Side-chain replacements in a minibinder against a Megamonas DUF7659 protein

The target is a DUF7659 family protein from Megamonas, or possibly one domain of it. Its binding site combines helices rich in polar and charged side chains with loops that carry aromatic rings.

Target sequence: MTYEEMKNKHQEEYDTFAKDKIFYIFTSSKEEFEKKLKEYGLNREDICSIGFGGFIKKKDKEELKNMSQRHRKEKQEAIEQDKDGSGFIKSMFLLELYNHEFAYTYDVEDTLNDLGYTMEQINNNPAFKNGLDLAIKAIIKDD

The starting binder, 64 residues in three helices: GKEEIIKALKRLIAERKRKAKNPYEYGLVNALRALLEEFEKTPISDAAILQEVRNVMEKLKANV

Structure prediction before any mutation:
């Protein structure tokens, strides 16, 4: 499974959960908020905020946490299984370099920061170093 | 105008959906989709909806 395929799978899993379990209340008044909450058949003590006008029932919070933890674990395992960096790790850098417009900038720093890596971490991990190099070469060759 | 803002939001949603890579970012994209749906139903002068649009856009730009 490539990095992009995993992202799409994880996003679809989130979207399915959110359609069932996440609801939004956008209002300027406490009265309208309480009215909309009653339309969902809920009390304030039954819910918690997930930000940006979004809410979830307290009983569903553990499922969201477990899904998030599983997504992180699956990504880490795919990285660890890519021994030489030519598979999953290459596909990860390829997509994210593309998303950060590397072909225009020739700068990897925004991509690494977004992924949560320093160049030192990359250089100290042969699989990451090889995967990044292969991804850069692929973008430059297609240029 | 309202139509121009709707077009800008649709482009932002598509871009951020393509770039989203964790549950926090999935949540921001889902919030933008919900805000767009609500914005399409309401007058442009609704300050609460406009403020929430700005808040989510700032969080997406400030992504860590």
């Amino acid at each position: 499974m490539t990095y992009e395929e995993m992202k799409n799978k994880h996003q679809e899993e989130y979207d399915t959960f959110a359609k069932d379990k996440i609801f939004y209340i956008f209002t300027s008044s406490k009265e309208e908020f309480e009215k909309k909450l009653k339309e969902y058949g809920l009390n304030r003590e039954d819910i918690c905020s997930i930000g940006f006008g979004g809410f979830i029932k307290k009983k569903d919070k553990e499922e969201l946490k477990n899904m998030s933890q599983r997504h992180r674990k699956e990504k880490q395992e795919a990285i660890e299984q890519d021994k030489d960096g030519s598979g999953f790790i290459k596909s990860m850098f390829l997509l994210e370099l593309y998303n950060h417009e590397f072909a225009y900038t020739y700068d990897v720093e925004d991509t690494l920061n977004d992924l949560g890596y320093t160049m030192e971490q990359i250089n100290n991990n042969p699989a990451f170093k090889n995967g990044l190099d292969l991804a850069i070469k692929a973008i430059i060759k297609d240029d | 105008g309202k139509e121009e803002i709707i077009k800008a939001l649709k482009r932002l949603i598509a871009e951020r959906k393509r770039k989203a890579k964790n549950p926090y970012e999935y949540g921001l994209v889902n919030a933008l989709r919900a805000l767009l749906e609500e914005f399409e139903k309401t007058p442009i002068s609704d300050a609460a909806i406009l403020q929430e649009v700005r808040n989510v856009m700032e969080k997406l730009k400030a992504n860590v």

All structures and binding outcomes here are computer predictions, not measurements. Each trial alters the template, meaning the best design so far, and is compared with it. Replacements carry forward only when a variant becomes the template.

1. If the binder had arginine in place of Glu25, would it lose grip on the target? Yes, its grip is predicted to loosen. Glu25, in helix 2, lies near the target's Asp114, so reversing its charge might seem to turn repulsion into attraction. Yet the variant cannot be placed reliably on the target, leaving no contacts to explain the loss.

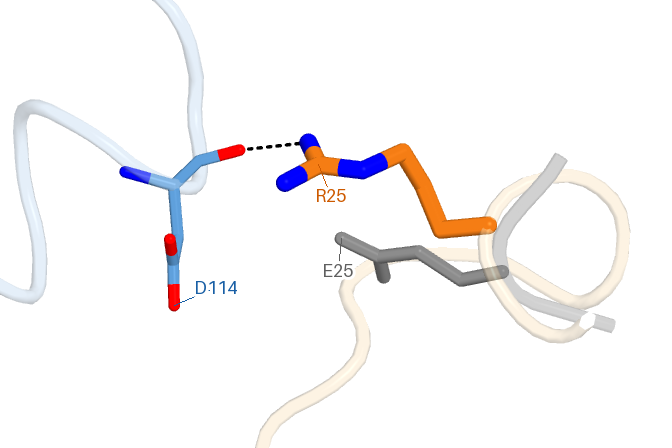
Arginine in place of Glu25 near target Asp114, with the old side chain gray, the new one orange and the target's residues blue. The close-ups each come from a single predicted structure, whose polar contacts are dashed; the text goes by what most predictions agree on, which may be fewer bonds.

2. Is isoleucine in place of Lys21, with valine in place of Leu35, an upgrade over the template? No, for predicted binding it is a sideways move. Loop residue 21 gives up its salt bridge to target Asp114 and its contact with Lys7, but lies against Glu96, Asp114 and Leu115. In helix 2, Val35 still meets target Phe26. New packing may offset the lost charge pair.

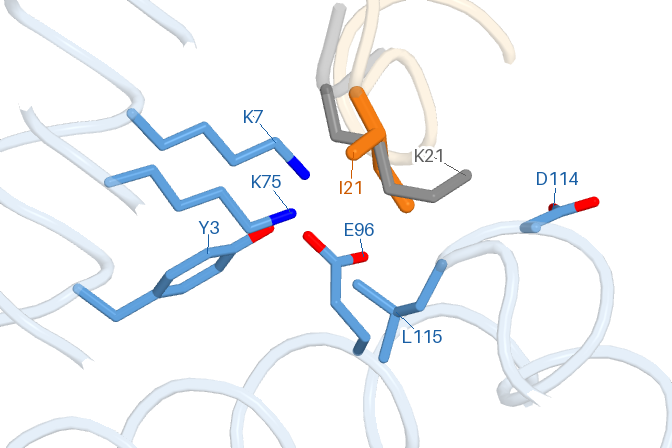
Isoleucine in place of Lys21, with target Lys7, Glu96, Asp114 and Leu115.

3. With isoleucine in place of Ala20 and arginine in place of Lys59, does the binder bind more or less avidly? Far less avidly, the prediction suggests. Loop residue Ala20 only grazes target Lys7 and Gln11, while Lys59, in helix 3, rests on target Phe52. The variant has no dependable pose. A branched side chain may fit the loop poorly, though either replacement could be responsible.

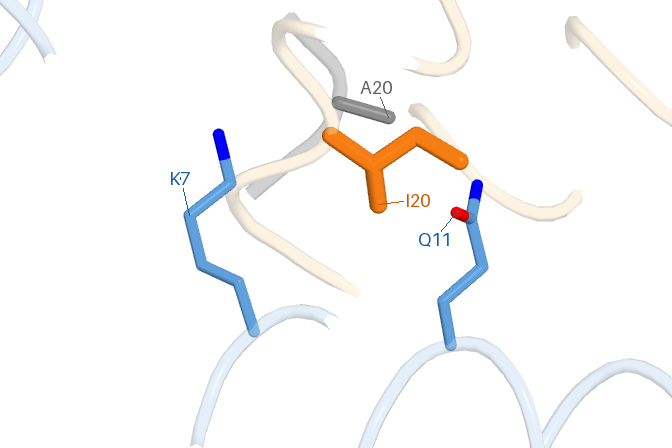
Isoleucine in place of Ala20, laid onto the template's pose beside target Lys7 and Gln11.

4. Would phenylalanine in place of Tyr26 and glutamine in place of Asn30 hurt how the binder sticks? No, the prediction shows no real effect. Both sit in helix 2. The ring still contacts target His10, Gln11 and Tyr14, so its hydroxyl seems dispensable. The longer amide at 30 moves its hydrogen bond from target Tyr24 to Asp15, which loses its salt bridge with binder Lys17.

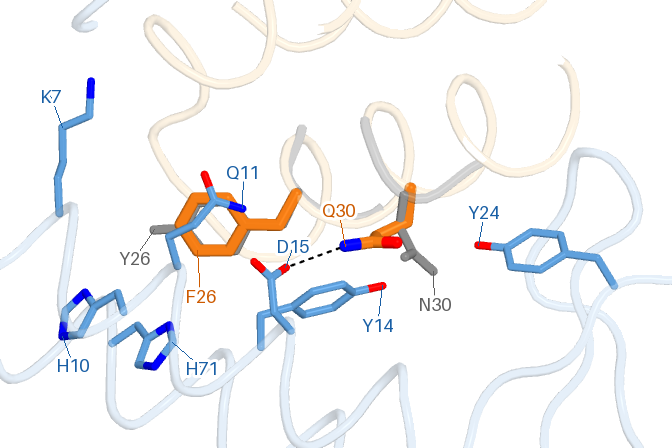
Phenylalanine in place of Tyr26 and glutamine in place of Asn30, with target His10, Gln11, Tyr14, Asp15 and Tyr24.

5. Does phenylalanine in place of Tyr26, with glutamate in place of Lys59, improve binding? Yes, as modelled, and this variant becomes the template. Both positions keep their target partners: His10, Gln11 and Tyr14 for residue 26, and Phe52 for residue 59. Binder Ala31 even loses touch with that Phe52. The contacts do not explain the gain, and neither replacement can take sole credit.

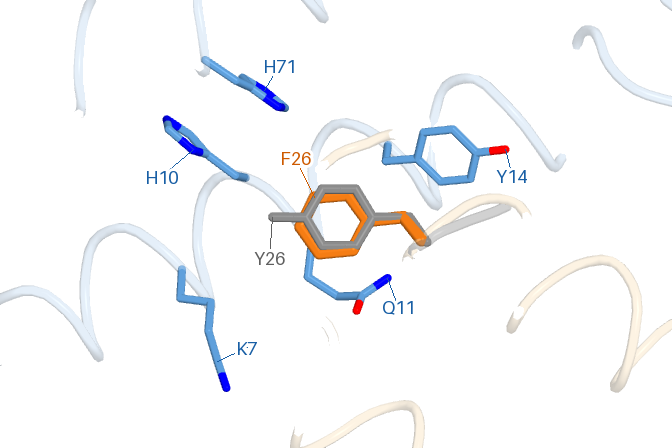
Phenylalanine in place of Tyr26, beside target His10, Gln11 and Tyr14.

6. Is the variant with arginine in place of the binder's Phe26 a poorer binder than the template? Yes, it is predicted to be far poorer. The ring lies against target His10, Gln11 and Tyr14, whereas arginine yields no trustworthy arrangement of the complex. A flexible, charged side chain is probably a poor stand-in for that flat, nonpolar surface.

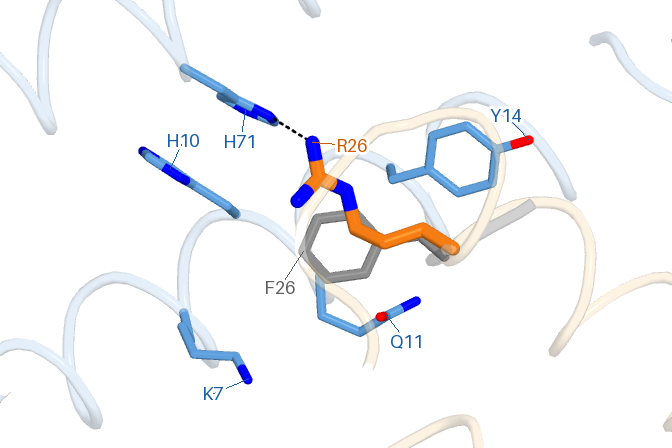
Arginine in place of binder Phe26, with target His10, Gln11 and Tyr14.

7. If the binder had threonine in place of Phe26, would it lose grip? Yes, its computed grip loosens greatly. Again no reliable pose emerges. Threonine is short and branches close to the backbone, so it probably cannot cover the stretch from target His10 to Tyr14 as the ring does. It also tends to be less comfortable in a helix.

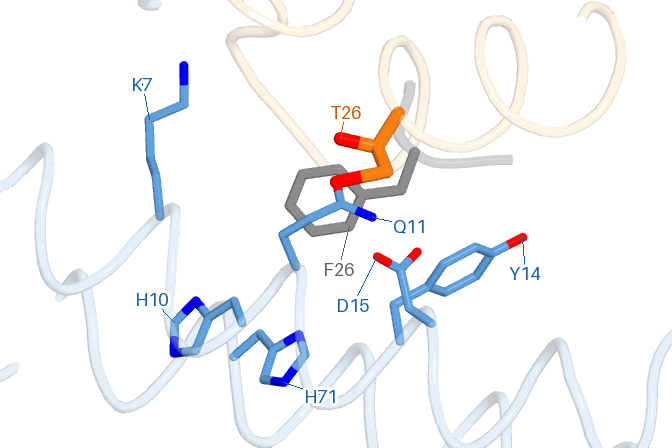
Threonine in place of binder Phe26, with target His10, Gln11, Tyr14 and Asp15.

8. Is serine in place of Glu59 an upgrade for binding? No, it is expected to be a sideways move. Serine still touches target Phe52, and the binder's Tyr24 and Ala31 now reach that ring too. Neither a negative charge nor a long side chain appears essential at 59, although the template keeps its glutamate.

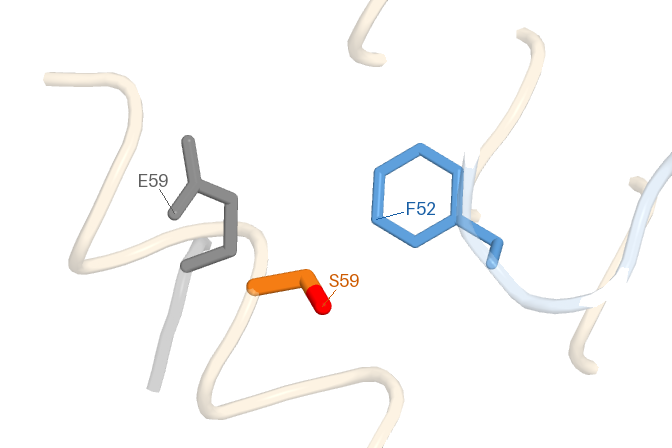
Serine in place of Glu59, beside target Phe52.

9. With valine in place of Ala20 and aspartate in place of Asn63, is binding more or less avid? Much less avid, according to the prediction. Ala20 brushes target Lys7 and Gln11, and Asn63, in helix 3, brushes target Asp114. The variant's placement is uncertain. Branching at 20 is a suspect, as in trial 3, but the new aspartate could also repel Asp114.

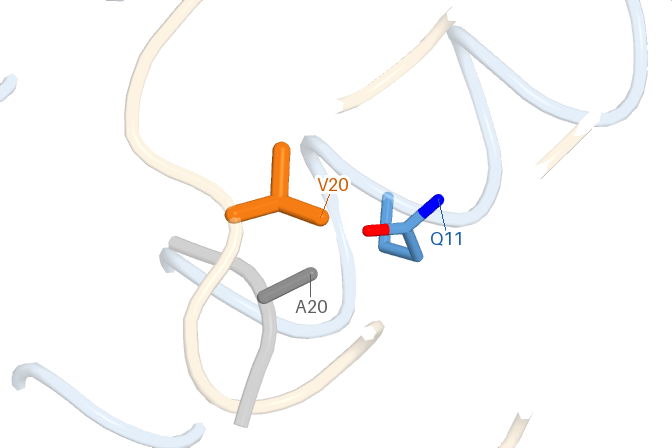
Valine in place of Ala20, near target Gln11.

10. Would tyrosine in place of Leu60 hurt how the binder sticks? No, it is predicted to help a great deal, and the variant becomes the template. Leu60, in helix 3, makes no lasting contact with the target, whereas tyrosine reaches its Phe52. Binder Tyr24 and Ala31 also close in on that ring, and enclosing it plausibly explains the gain. Elsewhere, binder Ala20 gains a backbone hydrogen bond to target Lys7, while binder Lys19 loses its hydrogen bond to target Asn99.

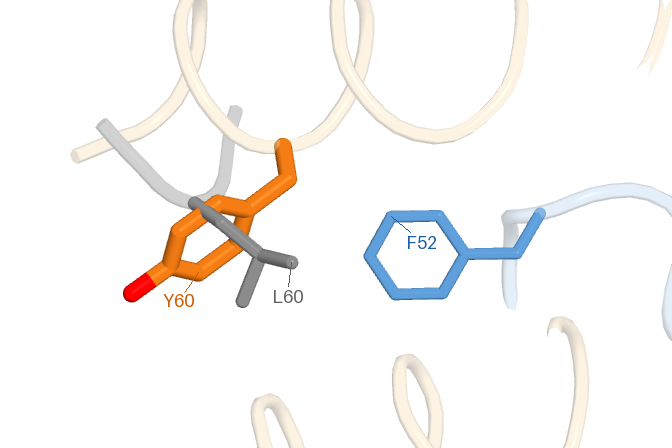
Tyrosine in place of Leu60, beside target Phe52.

11. Does methionine in place of Leu28, with isoleucine in place of Asn30, improve binding? No, it makes predicted binding worse. Residue 28, in helix 2, stays against target Phe52. Ile30 touches target Tyr14, Asp15, Ala18 and Tyr24 but cannot make asparagine's hydrogen bond to that Tyr24, and binder Arg33 loses its salt bridge to Asp15. These polar losses may outweigh the added packing, though methionine could contribute.

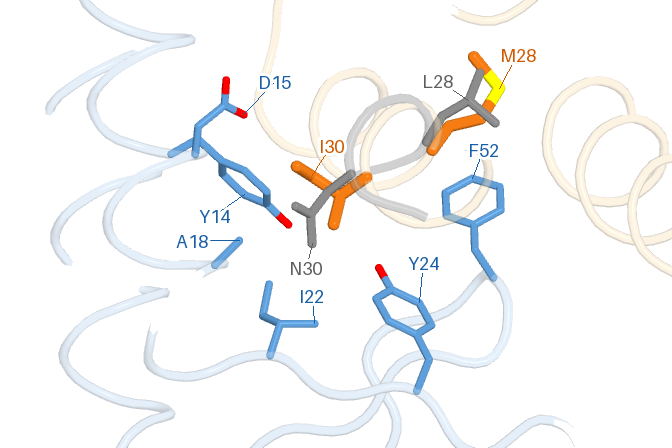
Isoleucine in place of Asn30 and methionine in place of Leu28, with target Tyr14, Asp15, Ala18, Tyr24 and Phe52.

12. Is the variant with tryptophan in place of Lys21 and methionine in place of Asn30 a poorer binder? Yes, a much poorer one by computation. Tryptophan leaves target Asp114 and Leu115 to lie among Tyr3, Met6, Lys7, His10 and Lys75, hydrogen bonding to His10. Met30 meets target Tyr14 and Ala18 but loses the bond to target Tyr24. The new contacts apparently cannot make up for that bond and the lysine's salt bridge.

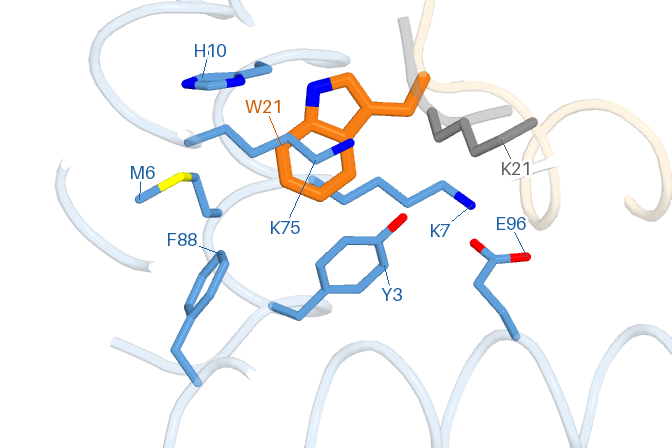
Tryptophan in place of Lys21, among target Tyr3, Met6, Lys7, His10 and Lys75.

13. If the binder had isoleucine in place of Val29 and leucine in place of Tyr60, would it lose grip? Yes, its modelled grip loosens sharply. Residue 29, in helix 2, goes from no stable contact to skimming target Gln11. Leu60 fails to reach target Phe52, and binder Tyr24 and Ala31 let go of it too. This mirrors trial 10, making the missing tyrosine the likelier cause.

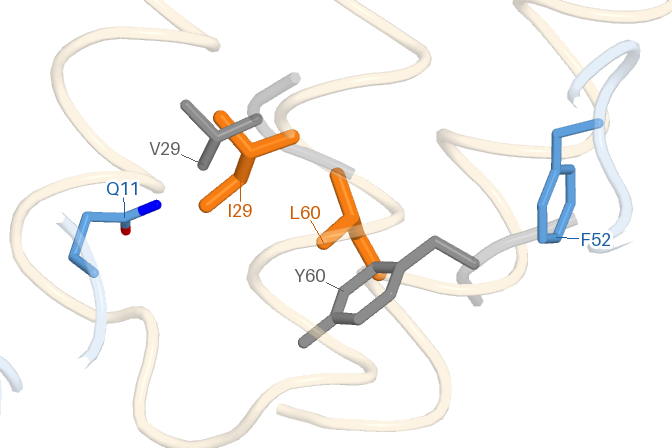
Leucine in place of Tyr60 and isoleucine in place of Val29, with target Gln11 and Phe52.

14. Is phenylalanine in place of the binder's Tyr24 an upgrade over the template? No, predicted binding stays about level. Either ring at this helix 2 position lies against target Phe52. The two differ only by a hydroxyl, which suggests that this group adds little to the contact.

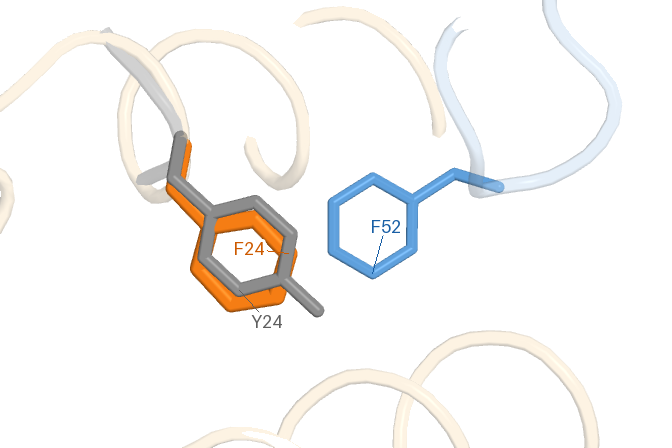
Phenylalanine in place of binder Tyr24, beside target Phe52.

15. With glutamate in place of its Phe26, does the binder bind more or less avidly? Far less avidly, it seems from the prediction. Glutamate keeps none of the ring's contacts with target His10, Gln11 and Tyr14. The binder shifts, and its Arg18 and Ala20 lose their backbone hydrogen bonds to target Lys7. Taken with arginine and threonine, this points to the ring as an anchor for the whole pose.

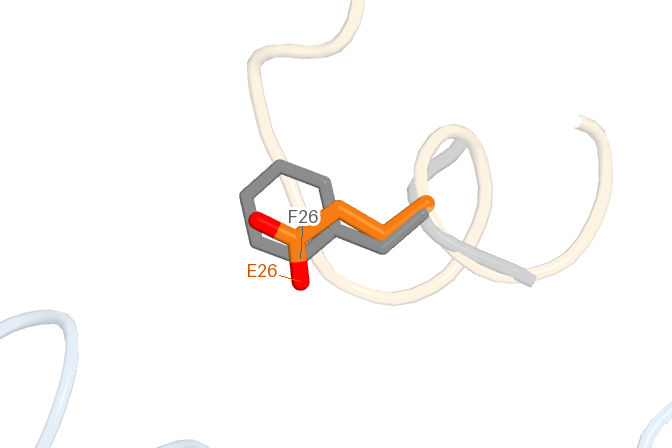
Glutamate in place of binder Phe26, with the old binder laid onto the new pose and no target residue near enough to draw.

16. Would isoleucine in place of Asn30 and aspartate in place of Glu52 hurt how the binder sticks? Yes, the pair is predicted to hurt badly. Ile30 again forfeits the hydrogen bond to target Tyr24. In helix 3, the shorter Asp52 loses glutamate's faint touch on target Phe26, while binder Val56 parts from target Phe52 and binder Glu59 loses its bond to that residue's backbone. Both replacements may share the blame.

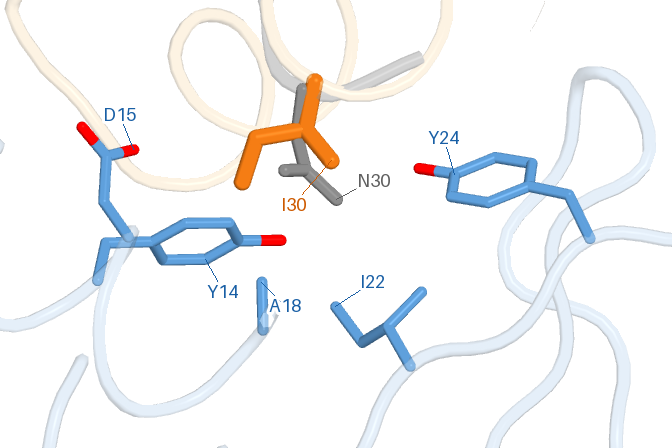
Isoleucine in place of Asn30, with target Tyr14, Ala18 and Tyr24.

17. Does leucine in place of Gly27, with methionine in place of Ala34, improve binding? No, computed binding is much worse. Gly27 lightly touches target Tyr14, Tyr24 and Phe52, whereas leucine presses on Tyr14 and Leu64. Met34 keeps target Tyr24 but loses target Phe26, and binder Lys21 slips off target Lys7 and Leu115. Added bulk at one or both positions may stop helix 2 from seating closely.

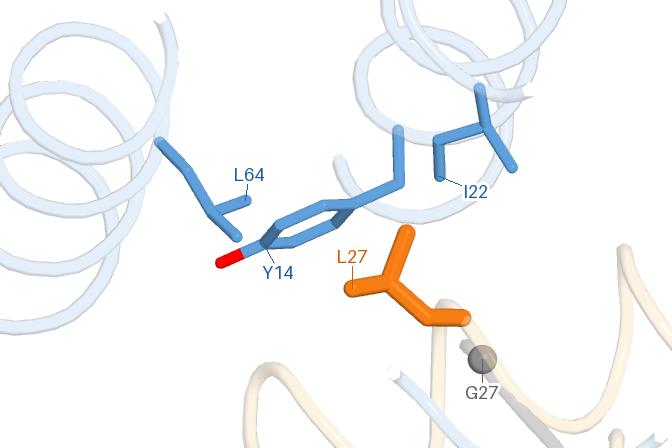
Leucine in place of Gly27, with target Tyr14, Ile22 and Leu64.

18. Is the variant with aspartate in place of Pro23 and arginine in place of Glu52 a poorer binder? No, it is predicted to be a better one, and it becomes the template. Early in helix 2, Asp23 keeps proline's contacts with target Tyr14 and Ser68 and adds hydrogen bonds to Ser68 and His71. Arg52 lies along target Phe26, which glutamate hardly reaches, and hydrogen bonds to its backbone. Either set of new bonds could account for the gain.

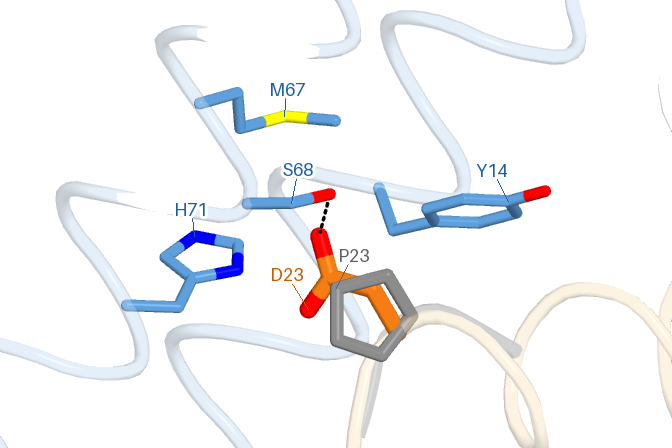
Aspartate in place of Pro23, with target Tyr14, Met67, Ser68 and His71.

19. If the binder had asparagine in place of Asp23 and phenylalanine in place of Glu59, would it lose grip? Yes, its grip is expected to loosen. Asn23 still bonds to target Ser68 and His71, though a neutral amide may do so more weakly. Phe59 stays against target Gly51 and Phe52 but loses the hydrogen bond to the latter's backbone. Serine is tolerated at 59 in trial 8, so the ring's bulk or the lost charge at 23 may matter more than losing glutamate.

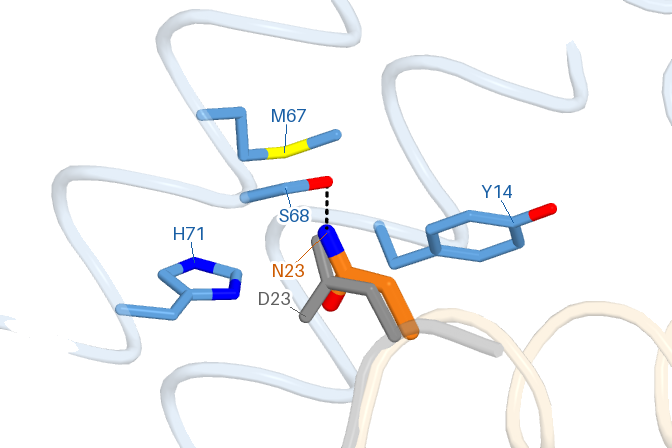
Asparagine in place of Asp23, with target Tyr14, Met67, Ser68 and His71.

The best design overall is the template from trial 18, predicted to bind far better than the start. It differs from the start by carrying Asp23, Phe26, Arg52, Glu59 and Tyr60.

Final sequence: GKEEIIKALKRLIAERKRKAKNDYEFGLVNALRALLEEFEKTPISDAAILQRVRNVMEEYKANV

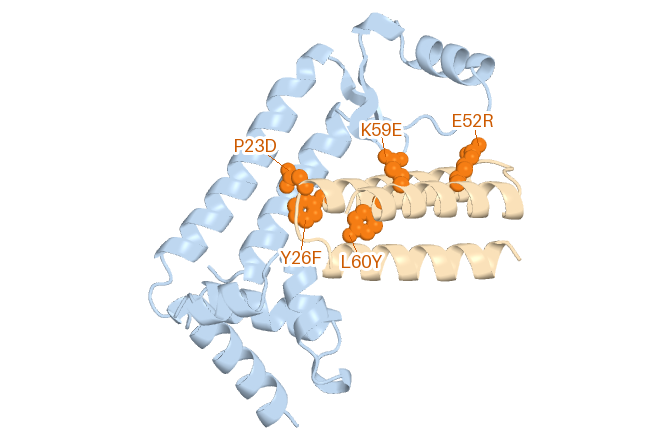
The whole final complex, with the target pale blue, the binder pale orange and the side chains that differ from the start as orange spheres.

The predictions most clearly favor two aromatic anchors on the binder: a ring at 26 against the target helix bearing His10, Gln11 and Tyr14, and tyrosine at 60 against target Phe52. Binder Leu28, Ala31, Val56 and either tyrosine or phenylalanine at 24 complete the surroundings of that Phe52, and position 59 accepts glutamate or serine.

Less certainly, because the evidence comes from paired replacements, they favor hydrogen-bonding side chains around those anchors. These are aspartate at 23 for target Ser68 and His71, arginine at 52 for the backbone of target Phe26, and an amide at 30 for target Tyr24 or Asp15. Binder Lys21 pairs with target Asp114, although isoleucine appears tolerable there.

They weigh against replacing the binder's ring at 26 with a charged or small side chain, and against leucine at 60 or arginine at 25. Variants with branching at 20, tryptophan at 21, a nonpolar residue at 30, or added bulk at 27 and 34 also fare poorly in predicted binding, even where the new side chain touches more of the target.